Mutating a nanobody against a ChrR-like cupin protein

The target is a ChrR-like cupin domain-containing protein from Bacillales: MKQQHFISKIGDRQWKKGVFHNSEYQPLWKERTEKSRTEAFIVKLNPGGFIPVHNHPGREYAYVLEGRMLAGGEPMEQGDFLTAGPGELHDIRTDTGVIFFIVIEEPIEIVEDSDD

The starting nanobody and first baseline, numbered sequentially along its chain, is: DVQLVESGGGLVQPGGSLRLSCAASGFTDSTNATGWFRQAPGKEREFIGAIFLRQGVIYYAISERGRFTISRDNSKNTLYLQMNSLRPEDTAVYYCAASERNDLKIYRPENMNYWGQGTLVTVSS

Backbone model:
Amino acid sequence: MKQQHFISKIGDRQWKKGVFHNSEYQPLWKERTEKSRTEAFIVKLNPGGFIPVHNHPGREYAYVLEGRMLAGGEPMEQGDFLTAGPGELHDIRTDTGVIFFIVIEEPIEIVEDSDD
Amino acid sequence: DVQLVESGGGLVQPGGSLRLSCAASGFTDSTNATGWFRQAPGKEREFIGAIFLRQGVIYYAISERGRFTISRDNSKNTLYLQMNSLRPEDTAVYYCAASERNDLKIYRPENMNYWGQGTLVTVSS
Repeated sequence: MKQQHFISKIGDRQWKKGVFHNSEYQPLWKERTEKSRTEAFIVKLNPGGFIPVHNHPGREYAYVLEGRMLAGGEPMEQGDFLTAGPGELHDIRTDTGVIFFIVIEEPIEIVEDSDD
Repeated sequence: DVQLVESGGGLVQPGGSLRLSCAASGFTDSTNATGWFRQAPGKEREFIGAIFLRQGVIYYAISERGRFTISRDNSKNTLYLQMNSLRPEDTAVYYCAASERNDLKIYRPENMNYWGQGTLVTVSS
């Protein structure tokens, strides 16, 4: 069987409930080798959505598709790009909602107490 | 039925390292997180950290940040806890657990649906 590229078509995807407040996601791709844990997905944070402060053991690459958010208190809007790596902590907040494309080379690590 | 079996506990010197394993079977589509807790003598079960199975997000207790690492081998359905720079106060029974919750409240022991029997770790000279 021949190796081929992968295409994820929008009509084949459904929003799944995320683990963060007011979050949903759509998986796009997950690498299946021992040497790579790269994943790509679409994340939606509905109004008031929040990702607590987290670390990036692998580098992440994010691109805002729609809406706006604050990354570590810094504003991002449609068309803006973010990359973060090890030790570069931030939270993500949105008051009005945001949808972004993201690739992560390793799973993120939540480092903030969410007891509230 | 979901079953969790811990292994890898034992006696280790202060400053040493130990890797615990949790063999899991019977996870369903409603199983959303798996992680580690510990219980020192006379204390409540304490959250160490967990991984969310679908998103891959790892959540650590703030007090364990930096010394303990959680990872998972999806092909063997095995959860690992790598413990470094061990101290006598790390002496405890370590438990693997799993939850049907899909939010960060999994840090609470009462929100876990399944538990292993535990494996004893003793840190002593």

All structures and effects on binding described here come from computational prediction, not from laboratory measurement.

Does D103I/L104S, in the binder's CDR3, weaken binding? Yes, predicted binding falls sharply. In the baseline, L104 rests against the target's F20, P52 and S114, while D103 only grazes the target's V19. Serine gives up most of leucine's nonpolar surface, and isoleucine removes a charge. The variant cannot be placed reliably on the target, so which change matters is unclear.

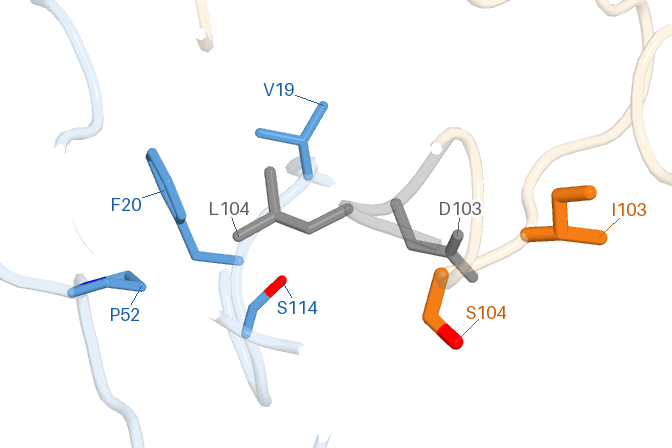
D103I/L104S is overlaid on the baseline pose, with old side chains gray, new ones orange and target residues V19, F20, P52 and S114 blue. The close-ups each come from a single predicted structure, whose polar contacts are dashed; a bond that most other predictions lack is treated as absent in the text.

Is Q55R/V57M, in CDR2, a good idea or a bad idea for binding? A bad idea, as computed affinity drops steeply. Q55 hydrogen-bonds to the backbone of the target's V19 and lies against V19 and Y25, while V57 nestles among the target's F20, I108 and I110. A long cation and a flexible methionine may fit this largely nonpolar patch poorly, though there is no dependable pose to check.

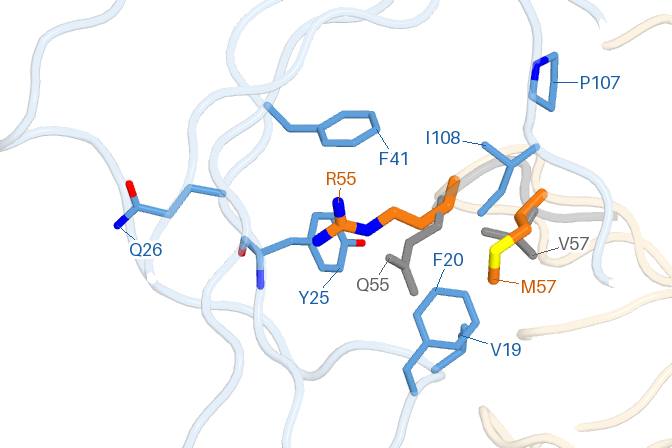
Q55R/V57M is overlaid on the baseline pose beside target V19, F20, Y25 and I108.

Is the CDR2 variant V57T/Y59R likely to gain or lose affinity? It is likely to lose a great deal. Both original side chains touch the target's I110. Threonine keeps valine's shape but brings a hydroxyl into a hydrophobic cluster, and arginine trades a ring for a charge. Burying that hydroxyl could be costly, but the new contacts are too uncertain to confirm it.

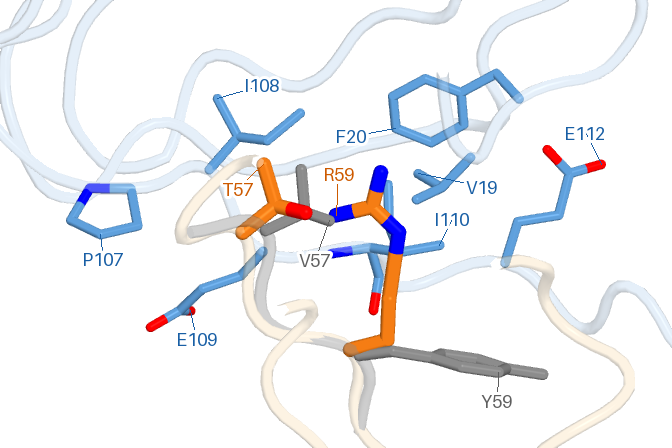
V57T/Y59R is overlaid on the baseline pose near target F20, I108 and I110.

Does Y59F/N102K weaken binding? Yes, the modelled loss is large. Phenylalanine retains the ring that Y59 sets against the target's I110, whereas lysine replaces the short CDR3 residue that hydrogen-bonds to the backbone of the target's K17. Losing that bond is a plausible cause, but the mutations are not separated and no clear pose emerges.

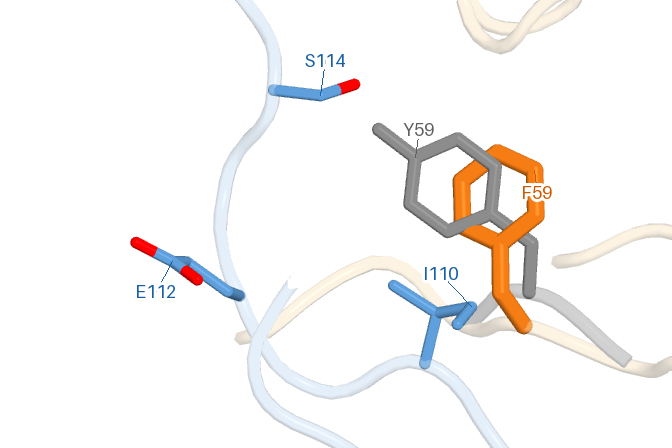
Y59F is overlaid on the baseline pose near target I110, E112 and S114.

What about Y59R/L104F, good idea or bad? Neither, really: predicted binding holds about steady, and the baseline stays. R59 gives up contact with the target's I110 for a salt bridge to its D113. F104 keeps the target's F20, leaves its P52 and S114, and reaches its V19 and I110. The binder's L53 and G56 backbones also gain hydrogen bonds to the target's K30 and I108, respectively. The gains and losses appear to cancel.

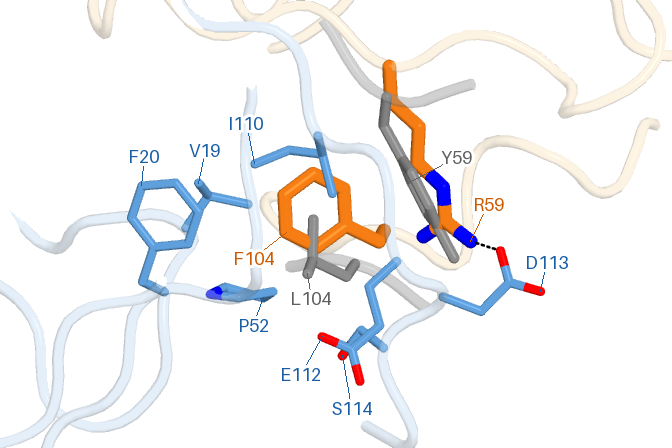
Y59R/L104F is shown with target V19, F20, I110 and D113.

Should I58L/D103G be expected to gain or lose affinity? The expectation is a heavy loss. I58, in CDR2, pairs its backbone with the target's strand at I108 and I110 and touches the target's P107 and E109. Leucine favors strands less than the beta-branched isoleucine does, and glycine may loosen CDR3. Either could matter, but the variant yields no trustworthy pose.

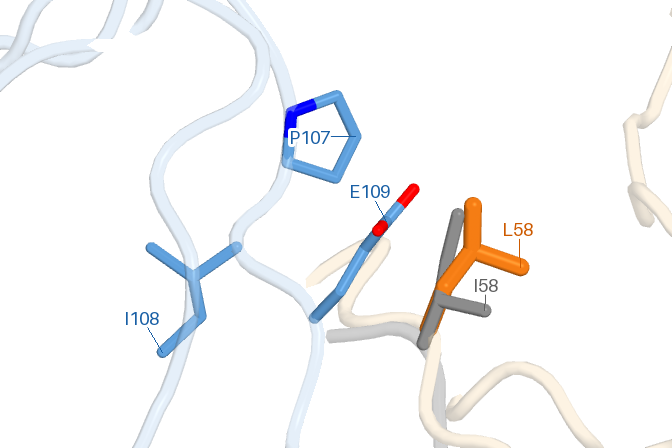
I58L is overlaid on the baseline pose beside target P107, I108 and E109.

Does V57I/D103N weaken binding? Yes, by a wide margin in the prediction. Isoleucine adds one carbon where valine meets the target's F20, I108 and I110, and asparagine neutralizes a residue at the edge of the target's V19. The variant's placement is uncertain, and the old contacts do not explain why such mild changes cost so much.

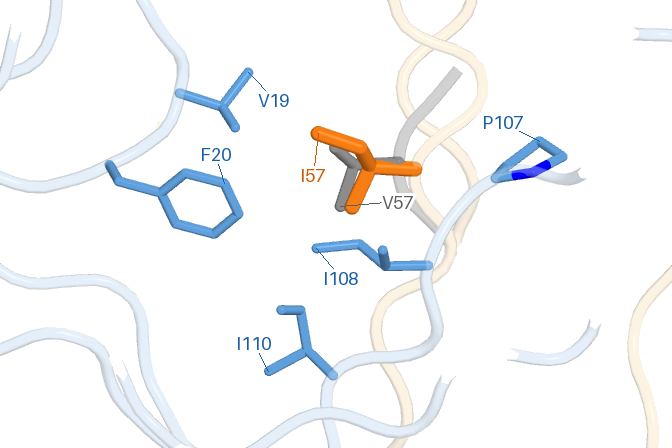
V57I is shown among target F20, I108 and I110.

Is Q55L/D103W a good move or a bad one? A bad one, with far weaker binding predicted. Leucine has no side-chain group to reproduce Q55's hydrogen bond to the target's V19 backbone, and tryptophan adds bulk where D103 hardly reaches the target. Without a settled pose, both remain only possible causes.

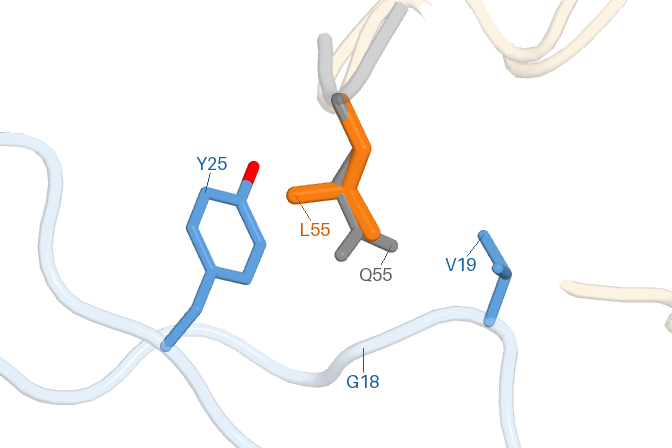
Q55L is overlaid on the baseline pose with target G18, V19 and Y25.

Is Q55Y/R108Y more likely to gain affinity or lose it? It is likely to lose it, plainly though less drastically. One tyrosine replaces the amide that bonds to the target's V19, and the other replaces a CDR3 arginine that just brushes the target's D115. A rigid ring may be unable to supply glutamine's hydrogen bond, but the modelled placement is unreliable.

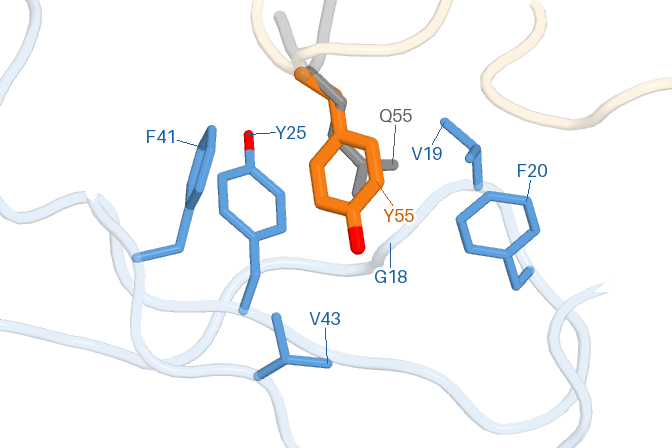
Q55Y is shown near target V19, F20, Y25 and F41.

Does Q55K/L104H weaken binding? Yes, it is computed to weaken it greatly. Lysine brings a charge to the position beside the target's V19 and Y25, and histidine puts a polar ring where leucine meets the target's F20 and P52. No convincing pose results. Every replacement of Q55 has accompanied a loss, which suggests that glutamine matters, although it is never changed alone.

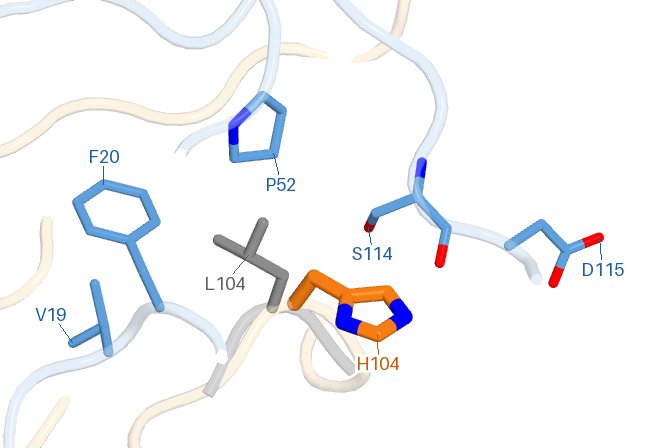
L104H is overlaid on the baseline pose near target F20, P52 and S114.

How about L104D/Y107N in CDR3, good idea or bad? A good idea: predicted affinity rises, and this becomes the baseline. N107 settles against the target's E112, replacing tyrosine's hydrogen bond to its D115. D104 loses leucine's packing and sits near the target's like-charged D116, which looks unfavorable. The binder also gains backbone hydrogen bonds from L53 to target K30 and from G56 to target I108, plus contact between Q55 and target G18. Those also appear with Y59R/L104F without a net benefit, so N107 may be helping, though its effect is not isolated.

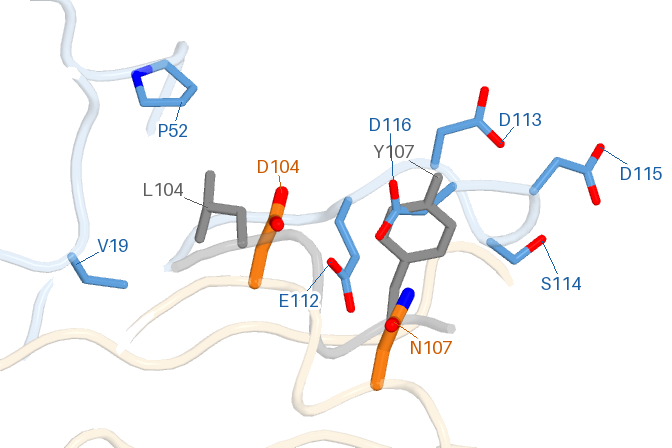
L104D/Y107N is shown with target P52, E112, D115 and D116.

Is F52I/G56T, in CDR2 of this new baseline, likely to gain or lose affinity? A large loss is likely. I52 still touches the target's V19. T56 meets the target's E39 and P107 and hydrogen-bonds to E39, but glycine's backbone bond to the target's I108 disappears. Binder K76 also loses a salt bridge to target E34, while binder D73 escapes a repulsion from it. The new contacts may not repay the disturbed strand pairing.

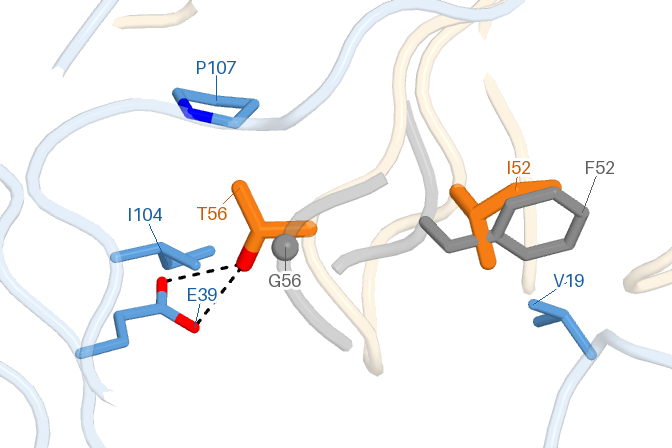
F52I/G56T is shown with target V19, E39 and P107.

Does R54H/D104L weaken binding? No, it is predicted to strengthen it, and both mutations join the baseline. The restored L104 lies against the target's V19 and removes the charge near its D116. H54, in CDR2, only skims the target's Y25 and F41, much as arginine did. Binder L53 loses its bond to target K30, but like-charge encounters of binder R72 with target K30 and binder D73 with target E34 vanish too. Less repulsion and renewed packing could together explain the gain.

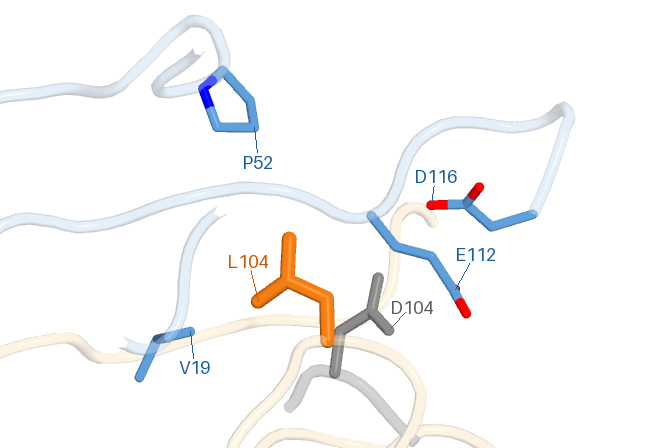
D104L is shown with target V19, P52, E112 and D116.

Is N102S/D103M good or bad for binding? Bad, as modelled binding drops. N102 hydrogen-bonds to the target's K17 backbone and touches its V19, whereas the shorter serine scarcely reaches either. M103 remains as peripheral as aspartate. Binder L104 gains a backbone bond to target V19 and contact with F20, but the repulsion between binder R72 and target K30 returns. As with N102K, losing asparagine's bond is a reasonable suspect.

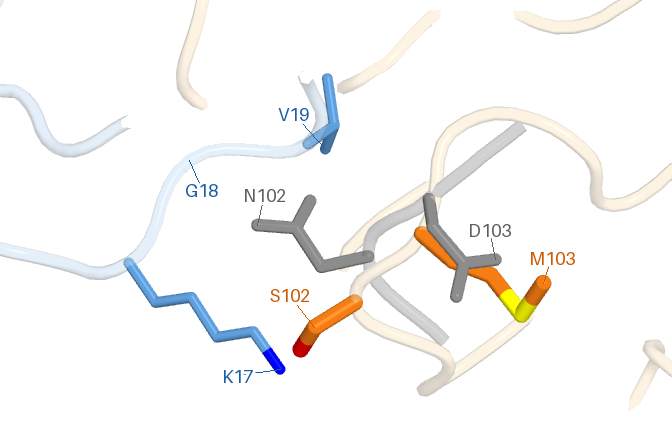
N102S/D103M is shown beside target K17, G18 and V19.

Would H54E/N102S gain or lose affinity? It would probably lose a lot. E54 forms a salt bridge with the target's K16 and a hydrogen bond with its Y25, yet S102 again lacks the bond to its K17. Binder Q55 and G56 also lose their bonds to the backbones of target V19 and I108. The attractive new contacts may draw CDR2 away from more valuable ones.

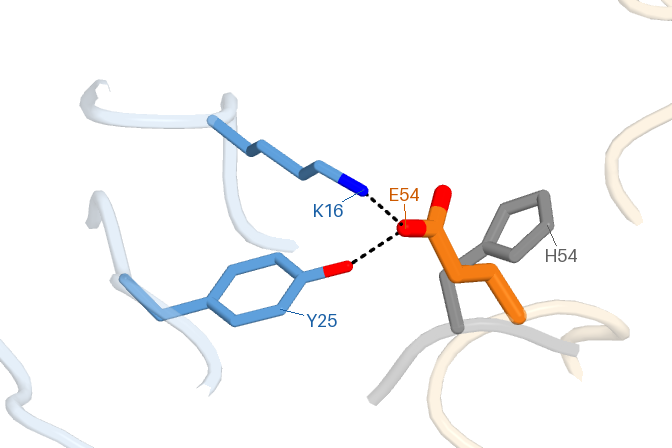
H54E is shown with target K16 and Y25.

Does V57W/N107F weaken binding? Yes, severely, according to the prediction. W57 keeps the target's F20 and I108 and adds its V19 and P107, but leaves I110. F107 touches the target's S114, giving up the hydrogen bond that N107 makes to its E112 in this baseline. The binder shifts, and although L104 gains packing, Q55 and G56 lose their bonds to the target's backbone. Tryptophan may simply be too bulky here.

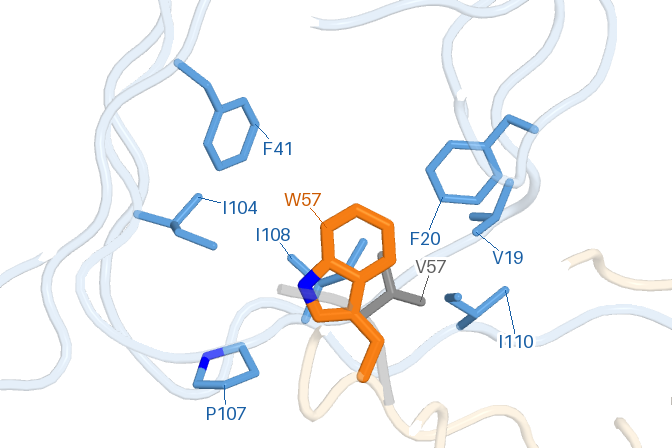
V57W is shown among target V19, F20, P107, I108 and I110.

Is G56P/V57I a good idea or a bad one? A good one: computed affinity rises, and both mutations are kept. P56 lies against the target's E39, F41, I104 and P107 and, unlike threonine, preserves the backbone bond to its I108. I57 keeps the target's F20 and I108 and trades I110 for V19. Binder I62 gains contact with target E112, while Q55 loses its packing against target G18 and V19. Proline may both fill space and stiffen CDR2. V57I accompanied a large loss when paired with D103N, so its value alone is unknown.

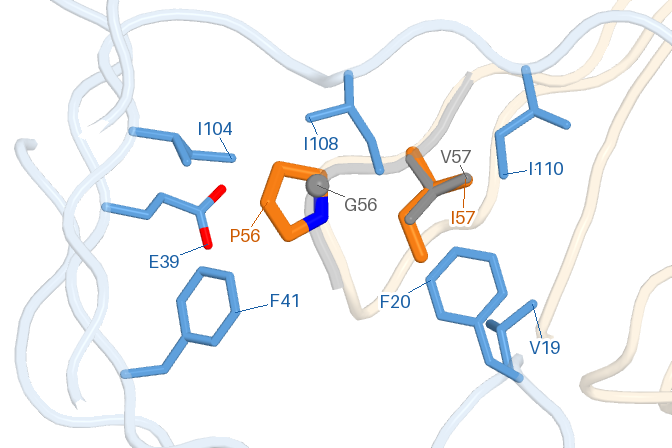
G56P/V57I is shown with target V19, F20, E39, F41, I104 and I108.

The best design overall carries R54H/G56P/V57I/Y107N and is predicted to bind far better than the start, with a confidently modelled interface: DVQLVESGGGLVQPGGSLRLSCAASGFTDSTNATGWFRQAPGKEREFIGAIFLHQPIIYYAISERGRFTISRDNSKNTLYLQMNSLRPEDTAVYYCAASERNDLKINRPENMNYWGQGTLVTVSS

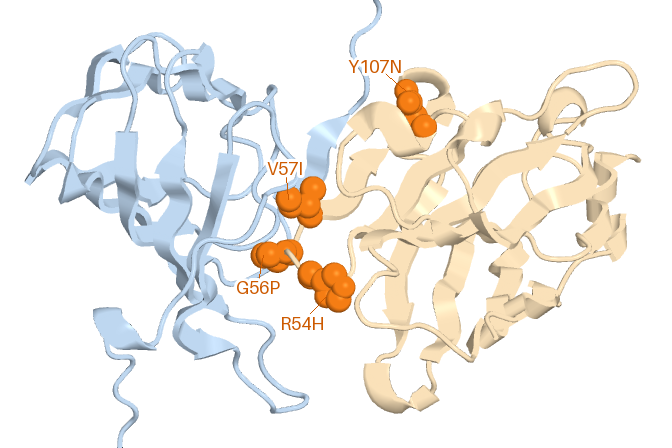
The whole final complex is shown with the target pale blue, the binder pale orange and side chains that differ from the start as orange spheres.

The predictions favor a binder that pairs its backbone with the target from I108 to E112, using binder positions 56, 58 and 60. They favor proline at 56, a modest branched hydrophobe at 57 against the target's V19, F20 and I108, and retention of I58. Binder F52 and L104 add nonpolar cover around the target's V19, and Y59 covers its I110, although positions 59 and 104 tolerate some alternatives in combination. Neutral amides suit the binder's polar contacts: Q55 and N102 reach the target's backbone at V19 and K17, and N107 reaches its E112.

The predictions discourage replacing binder Q55 or N102, placing a very bulky or polar residue at 57, and gaining side-chain contacts at the expense of backbone bonds, as with E54 or T56. Because the mutations come in pairs, these preferences are inferences from combinations.